A binder for this Lrp/AsnC family transcriptional regulator from Actinomycetes faces a mixed chemical problem. The site spans helices, strands and loops, with greasy leucines and valines lying among charged residues, many of them arginines. A small protein must cover the first kind without stranding the second away from water.

The target sequence: MSALPVPAPRLDELDVALLHALRADGRAPAGTLAERLCVTEAAVNARLRRLAADGVLTGVRAEVDPVALGRPLLAVVRVRYGPQPLDFTRLAAHFPAVQSGFALAGEADLELHLACIDGRELRAVVHGLRRAGAAHVHAELVLRRLTTTAAATTD

The starting design, a 65-residue minibinder: SVTADDAFDAIDELAEQHAANPPGLTKEQLEKAARVLQEALEGEMEEEDKEFFRILLAQIEEEAQ

In silico complex, binder last:
Amino acid sequence: MSALPVPAPRLDELDVALLHALRADGRAPAGTLAERLCVTEAAVNARLRRLAADGVLTGVRAEVDPVALGRPLLAVVRVRYGPQPLDFTRLAAHFPAVQSGFALAGEADLELHLACIDGRELRAVVHGLRRAGAAHVHAELVLRRLTTTAAATTD
Amino acid sequence: SVTADDAFDAIDELAEQHAANPPGLTKEQLEKAARVLQEALEGEMEEEDKEFFRILLAQIEEEAQ
């Protein structure tokens, strides 16, 4: 009887090209992708459905300017836990500035990515983390957001 | 005199300048913010605010290099 784990998805060259095109433009219509890749629109749609079902295409999200949302102060906060780990879900619920984070295996235990209204909100997060039991809290302003554009081409 | 409020204003201005200018902050903008924070730190304020501003000042001065 097959009880073996499902193998990792395999991607062919068209799958990769399709995923790169979507990373560059998440709203690219299937017809545009089909023309660009010299395949039918039906082939594009079938591949996209499979890539989503396989968990390779994990989602499509809007990128939103935090200034337009009234949160222009971007910061990264790194936390070393005290005696007890901090719960990210509770932190995010308590501090609206928290947008995302990583649990880390290095000198910091938690890295939080913030979009704050102003410096007073950032300070409130730093002080709140210390009061919640963090042994060390370090904050840095984001001076520039760096991105990569997924290239559609290879050689 | 330069207060903690002035230091917070300088940080907020720096963030707005960065958000409005994708190429990044100029050395002059960074140095202006650093001077405000340095002067504020010479005055009286809560120790926790001093710690907060010292951390940010170190980053701002490094980036101005």

All structures and binding outcomes here are computed, and none is measured. Each step makes one or two replacements in the best design so far, the incumbent. Residues numbered up to 65 below are the binder's, and higher numbers are the target's.

## Step 1: position 59

Replacing Q with K at position 59, in the binder's third helix, gives a variant predicted to bind more weakly than the incumbent. Q59 rests against target E140 and L141 and hydrogen bonds to the L141 backbone. Lysine might seem a natural partner for E140, but the variant cannot be placed reliably. Losing the amide is a plausible cause.

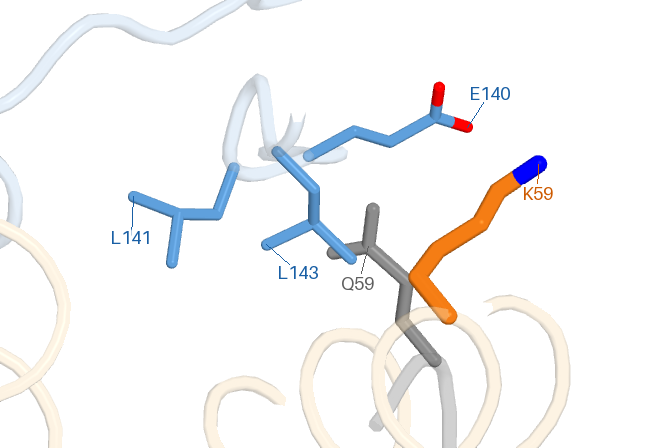
Q to K at position 59 near target E140, L141 and L143, with the old side chain gray, the new one orange and target residues blue. These views use one predicted model apiece and draw its polar contacts as dashes; only those that persist from model to model count as bonds in the text.

## Step 2: position 11

With I changed to K at position 11, the modelled complex forms far less readily. I11, in the first helix, packs against target L141. No dependable binding geometry emerges for the lysine variant, probably because a charge is costly at this greasy contact.

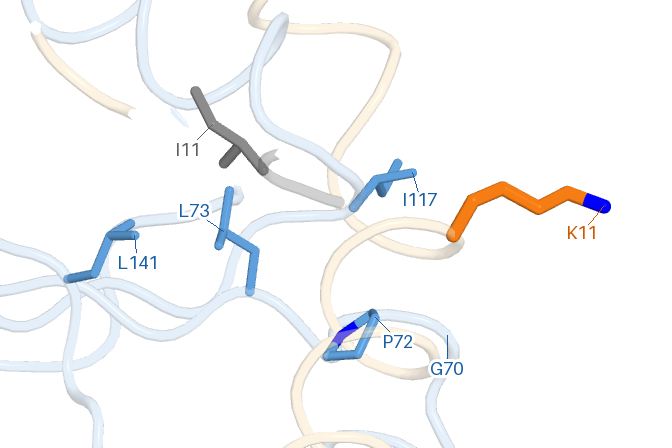
I to K at position 11, overlaid on the earlier design's pose, near target P72, L73 and L141.

## Step 3: positions 11 and 63

Combining I to V at position 11 with E to K at position 63 is expected to cost affinity. Valine shortens the side chain that meets target L141, while lysine reverses the charge of one lying against L143. The variant's placement is uncertain, and neither replacement can be blamed alone.

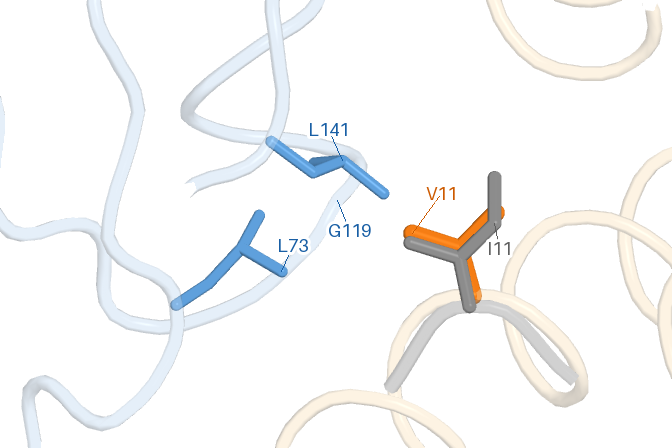
I to V at position 11, with target L73, G119 and L141.

## Step 4: positions 18 and 62

With H to Y at position 18 and E to R at position 62, the predicted interaction benefits. Y18, in the first helix, keeps histidine's packing on target L143 and R144, but its hydrogen bond goes to the R145 backbone instead of theirs. E62 has no stable contact, whereas R62 grazes the oppositely charged E140. Either could help, and both are carried forward.

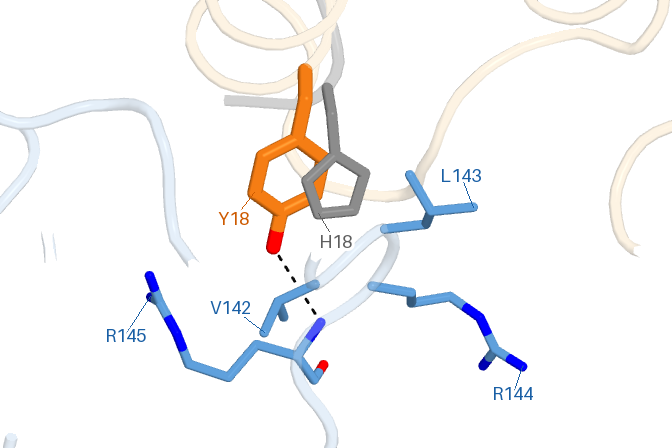
H to Y at position 18, with target V142, L143, R144 and R145.

## Step 5: position 63

The variant with E to Q at position 63 is predicted to bind about as well as the incumbent. Both side chains lie against target L143, suggesting that this contact needs no negative charge. E63 stays.

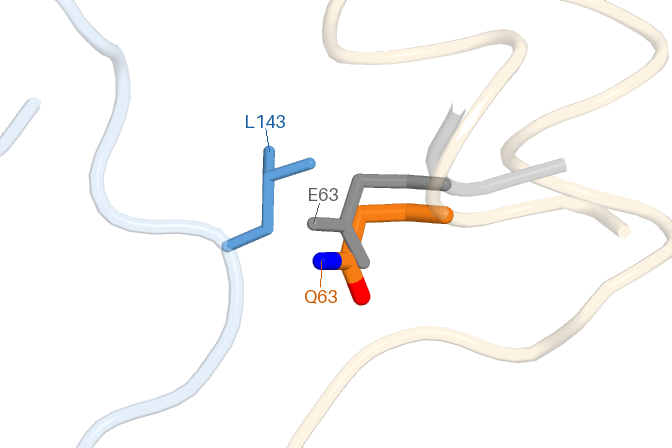
E to Q at position 63, beside target L143.

## Step 6: position 55

After I to E at position 55, the complex is computed to form more readily. I55, in the third helix, packs on target H138, while glutamate only brushes R130, V137, H138 and A139. Such light contacts explain little, though an acid near R130 may be favorable. E55 joins the incumbent.

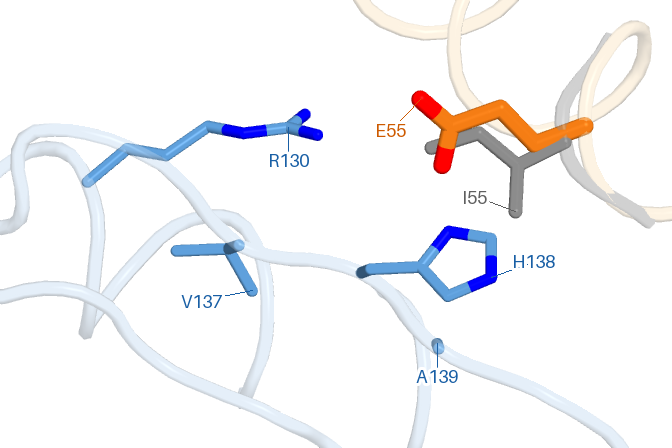
I to E at position 55, with target R130, V137, H138 and A139.

## Step 7: position 59

The variant with Q to N at position 59 is expected to gain affinity. Asparagine keeps the packing on target E140 and the hydrogen bond to the L141 backbone, giving up packing on L141. Elsewhere, binder L30 reaches L143, and E55 settles on H138 and bonds to the A139 backbone, although Y18 loses its bond to R145. The shorter amide may let the helix sit better, and it is kept.

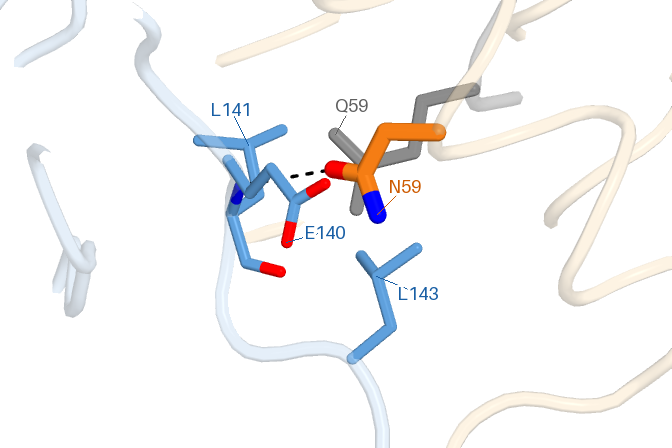
Q to N at position 59, with target E140, L141 and L143.

## Step 8: position 25

With L to H at position 25, the modelled interaction suffers badly. This loop leucine packs against target L143. Histidine also packs there and adds a backbone hydrogen bond, so the contacts alone do not explain the loss. A polar ring may simply cover L143 less well. L25 remains.

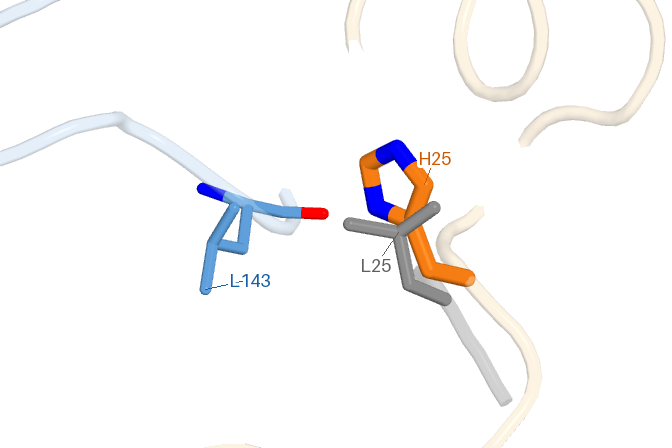
L to H at position 25, beside target L143.

## Step 9: positions 19 and 51

Pairing A to L at position 19 with E to Q at position 51 gives much weaker predicted binding. L19 extends alanine's contact with target V67 to P72. Q51 still touches R130 but loses the salt bridge. Binder E46 gains a bridge to R123, and E63 leaves R144. Crowding, lost charge or both could be responsible, and the pair is dropped.

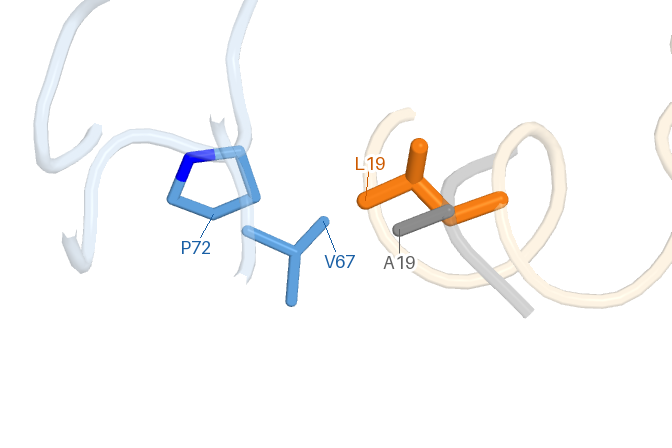
A to L at position 19, with target V67 and P72.

## Step 10: position 15

Upon A to Y at position 15, the complex is predicted to form far less readily. Alanine, in the first helix, touches only target L73. Tyrosine also reaches P72, L141, L143 and the V142 backbone. But binder I11 loses L141, and Y18 and L30 lose L143, even as N59 and I60 gain L141. The large ring apparently disrupts its neighbors' packing.

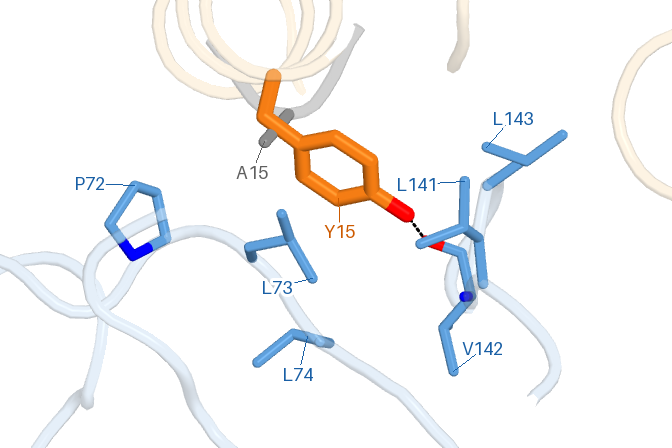
A to Y at position 15, with target P72, L73, L141, V142 and L143.

## Step 11: positions 25 and 59

The variant with L to M at position 25 and N to S at position 59 is expected to lose much affinity. Methionine still packs on target L143, but serine only skims E140 and L143 and lacks the bond to the L141 backbone. Binder L30 and E63 also lose contacts. The missing bond is a suspect, though the paired replacements leave that unproven.

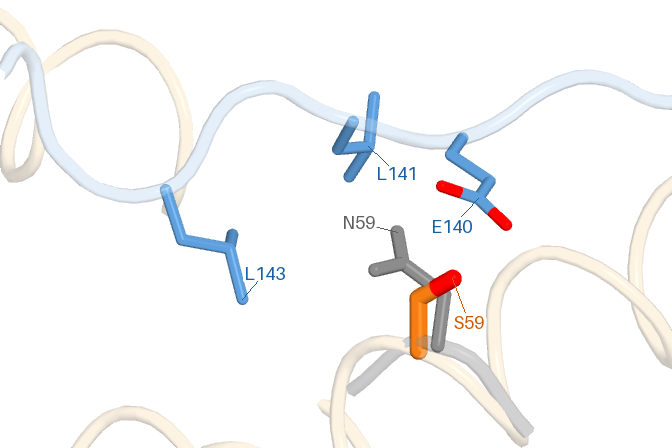
N to S at position 59, with target E140, L141 and L143.

## Step 12: position 14

With L to F at position 14, the computed interaction suffers severely. L14, in the first helix, has only a glancing contact with target L143. The variant has no reliable placement, so the cause is unclear, but there may be no room for a rigid ring.

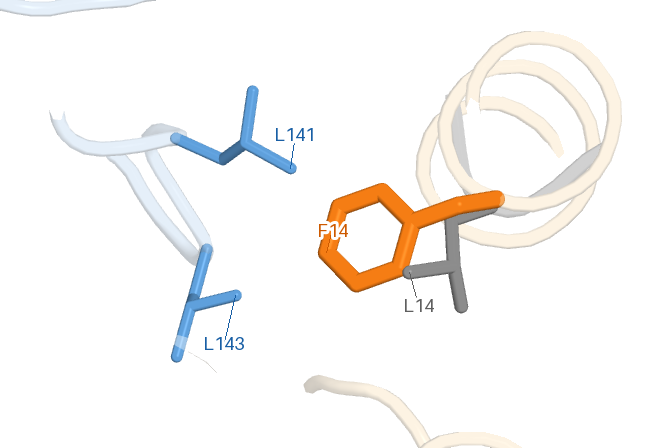
L to F at position 14, with target L141 and L143.

## Step 13: position 52

Replacing F with Y at position 52 gives a variant predicted to bind far more weakly. F52, in the third helix, packs on target L122, R123 and V126. Tyrosine gains a hydrogen bond to the G119 backbone but loses V126. Accommodating the hydroxyl probably pulls the ring from its hydrophobic seat, so F52 stays.

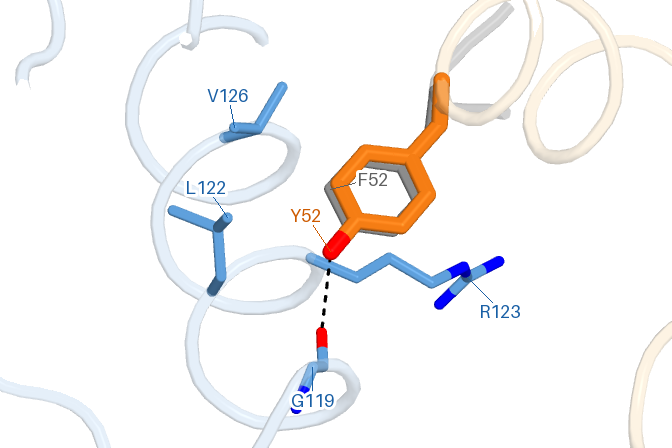
F to Y at position 52, with target G119, L122, R123 and V126.

## Step 14: position 59

After N to L at position 59, the modelled complex forms much less readily, and its geometry is uncertain. Leucine is close to asparagine in size, but its side chain cannot hydrogen bond to the target's L141 backbone. This strengthens the case for an amide here.

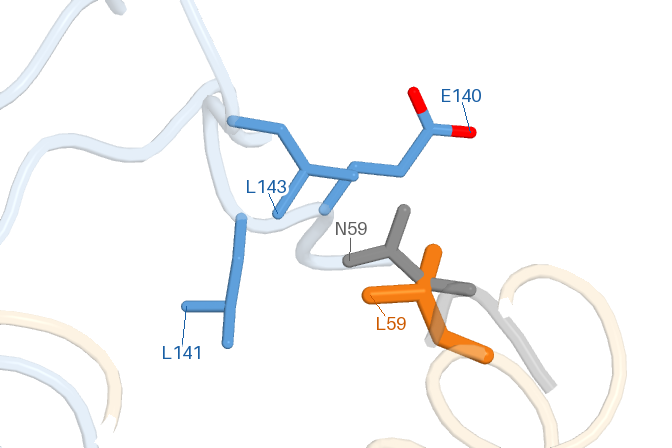
N to L at position 59, with target E140, L141 and L143.

## Step 15: positions 15 and 55

Together, A to T at position 15 and E to W at position 55 are expected to cut affinity sharply. Threonine adds a branch where alanine meets target L73. Tryptophan removes a glutamate that by now bridges to R130, packs on H138 and bonds to the A139 backbone. With no trustworthy structure for the variant, either could be responsible.

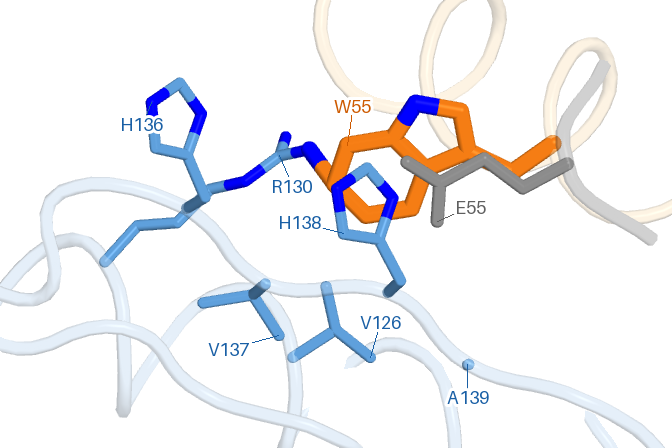
E to W at position 55, with target V126, R130, H138 and A139.

## Step 16: position 23

With P to D at position 23, the predicted interaction benefits. This loop proline meets target R145 through a hydrogen bond between backbones, whereas aspartate forms a salt bridge with it. Binder L14 gains packing on L143, and Y18 on L74 and V142, while the L30 contact and the E51 bridge to R130 lapse. The new charge pair likely helps, and D23 is carried forward.

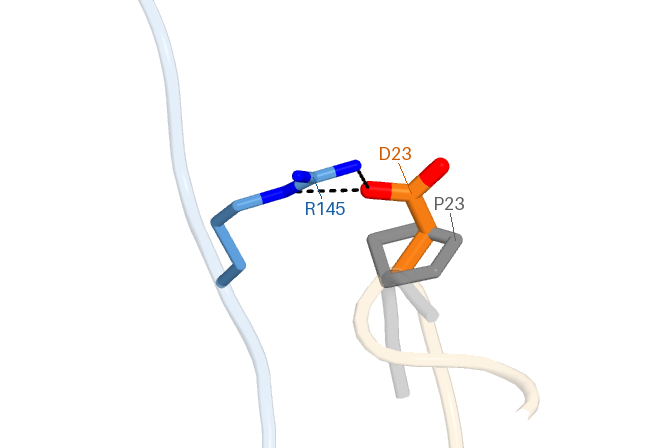
P to D at position 23, beside target R145.

## Step 17: positions 25 and 48

The variant with L to I at position 25 and E to Y at position 48 is modelled as binding more weakly. I25 scarcely reaches target L143. Y48 packs on R123 and H127 but lacks glutamate's hydrogen bond to H127. E51 regains R130, yet L14 loses L143 and both P22 and D23 lose their bonds to R145. The loop seems to loosen, though neither replacement is isolated.

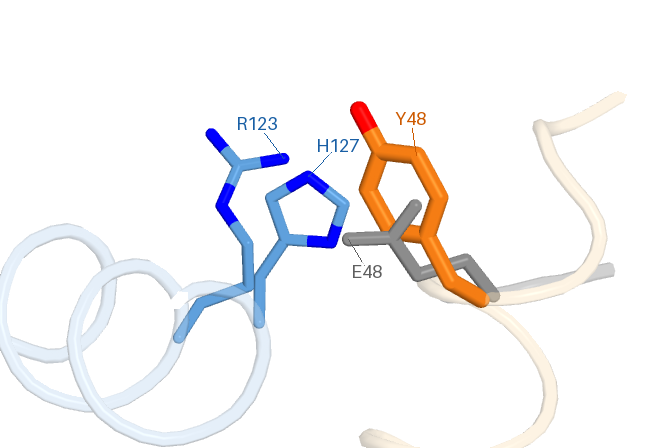
E to Y at position 48, with target R123 and H127.

## Step 18: position 14

Upon L to I at position 14, the complex is predicted to form about as readily. Isoleucine trades packing on target L143 for faint contact with L141 and L143, while E51 recovers its bridge to R130. A similarly sized aliphatic residue seems tolerated, but L14 stays.

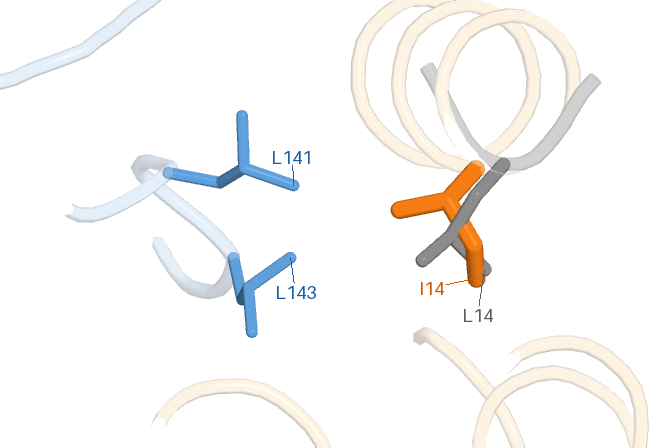
L to I at position 14, with target L141 and L143.

## What the target wants

The best design carries Y18, D23, E55, N59 and R62. It has a confidently modelled interface and is predicted to bind far better than the start.

Its sequence: SVTADDAFDAIDELAEQYAANPDGLTKEQLEKAARVLQEALEGEMEEEDKEFFRELLANIEREAQ

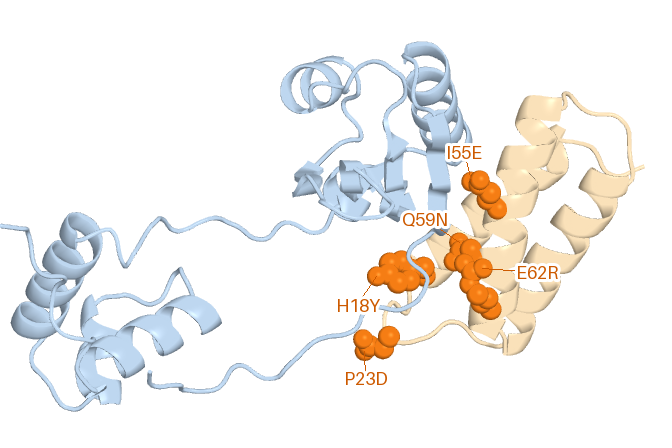
The final complex, with the target pale blue, the binder pale orange and side chains that differ from the start as orange spheres.

The predictions favor well-fitted hydrophobic cover for target L141 and L143, supplied by binder I11, L14, L25, L56 and I60, with Y18 alongside. They also favor a small A15 against L73 and an unhydroxylated F52 against L122, R123 and V126.

Among the polar contacts, they favor a short amide at position 59 for the L141 backbone, glutamate at 55 near H138 and A139, and aspartate at 23 for R145. The final model also pairs binder D5 with R120, D49 with R123, R62 with E140 and E63 with R144, though no step isolates these bridges as beneficial.

The predictions argue against lysine at 11, aromatic bulk at 14 or 15, histidine at 25, tyrosine at 52, and lysine or leucine at 59. A new hydrogen bond appears to be a poor bargain here when it disturbs hydrophobic packing.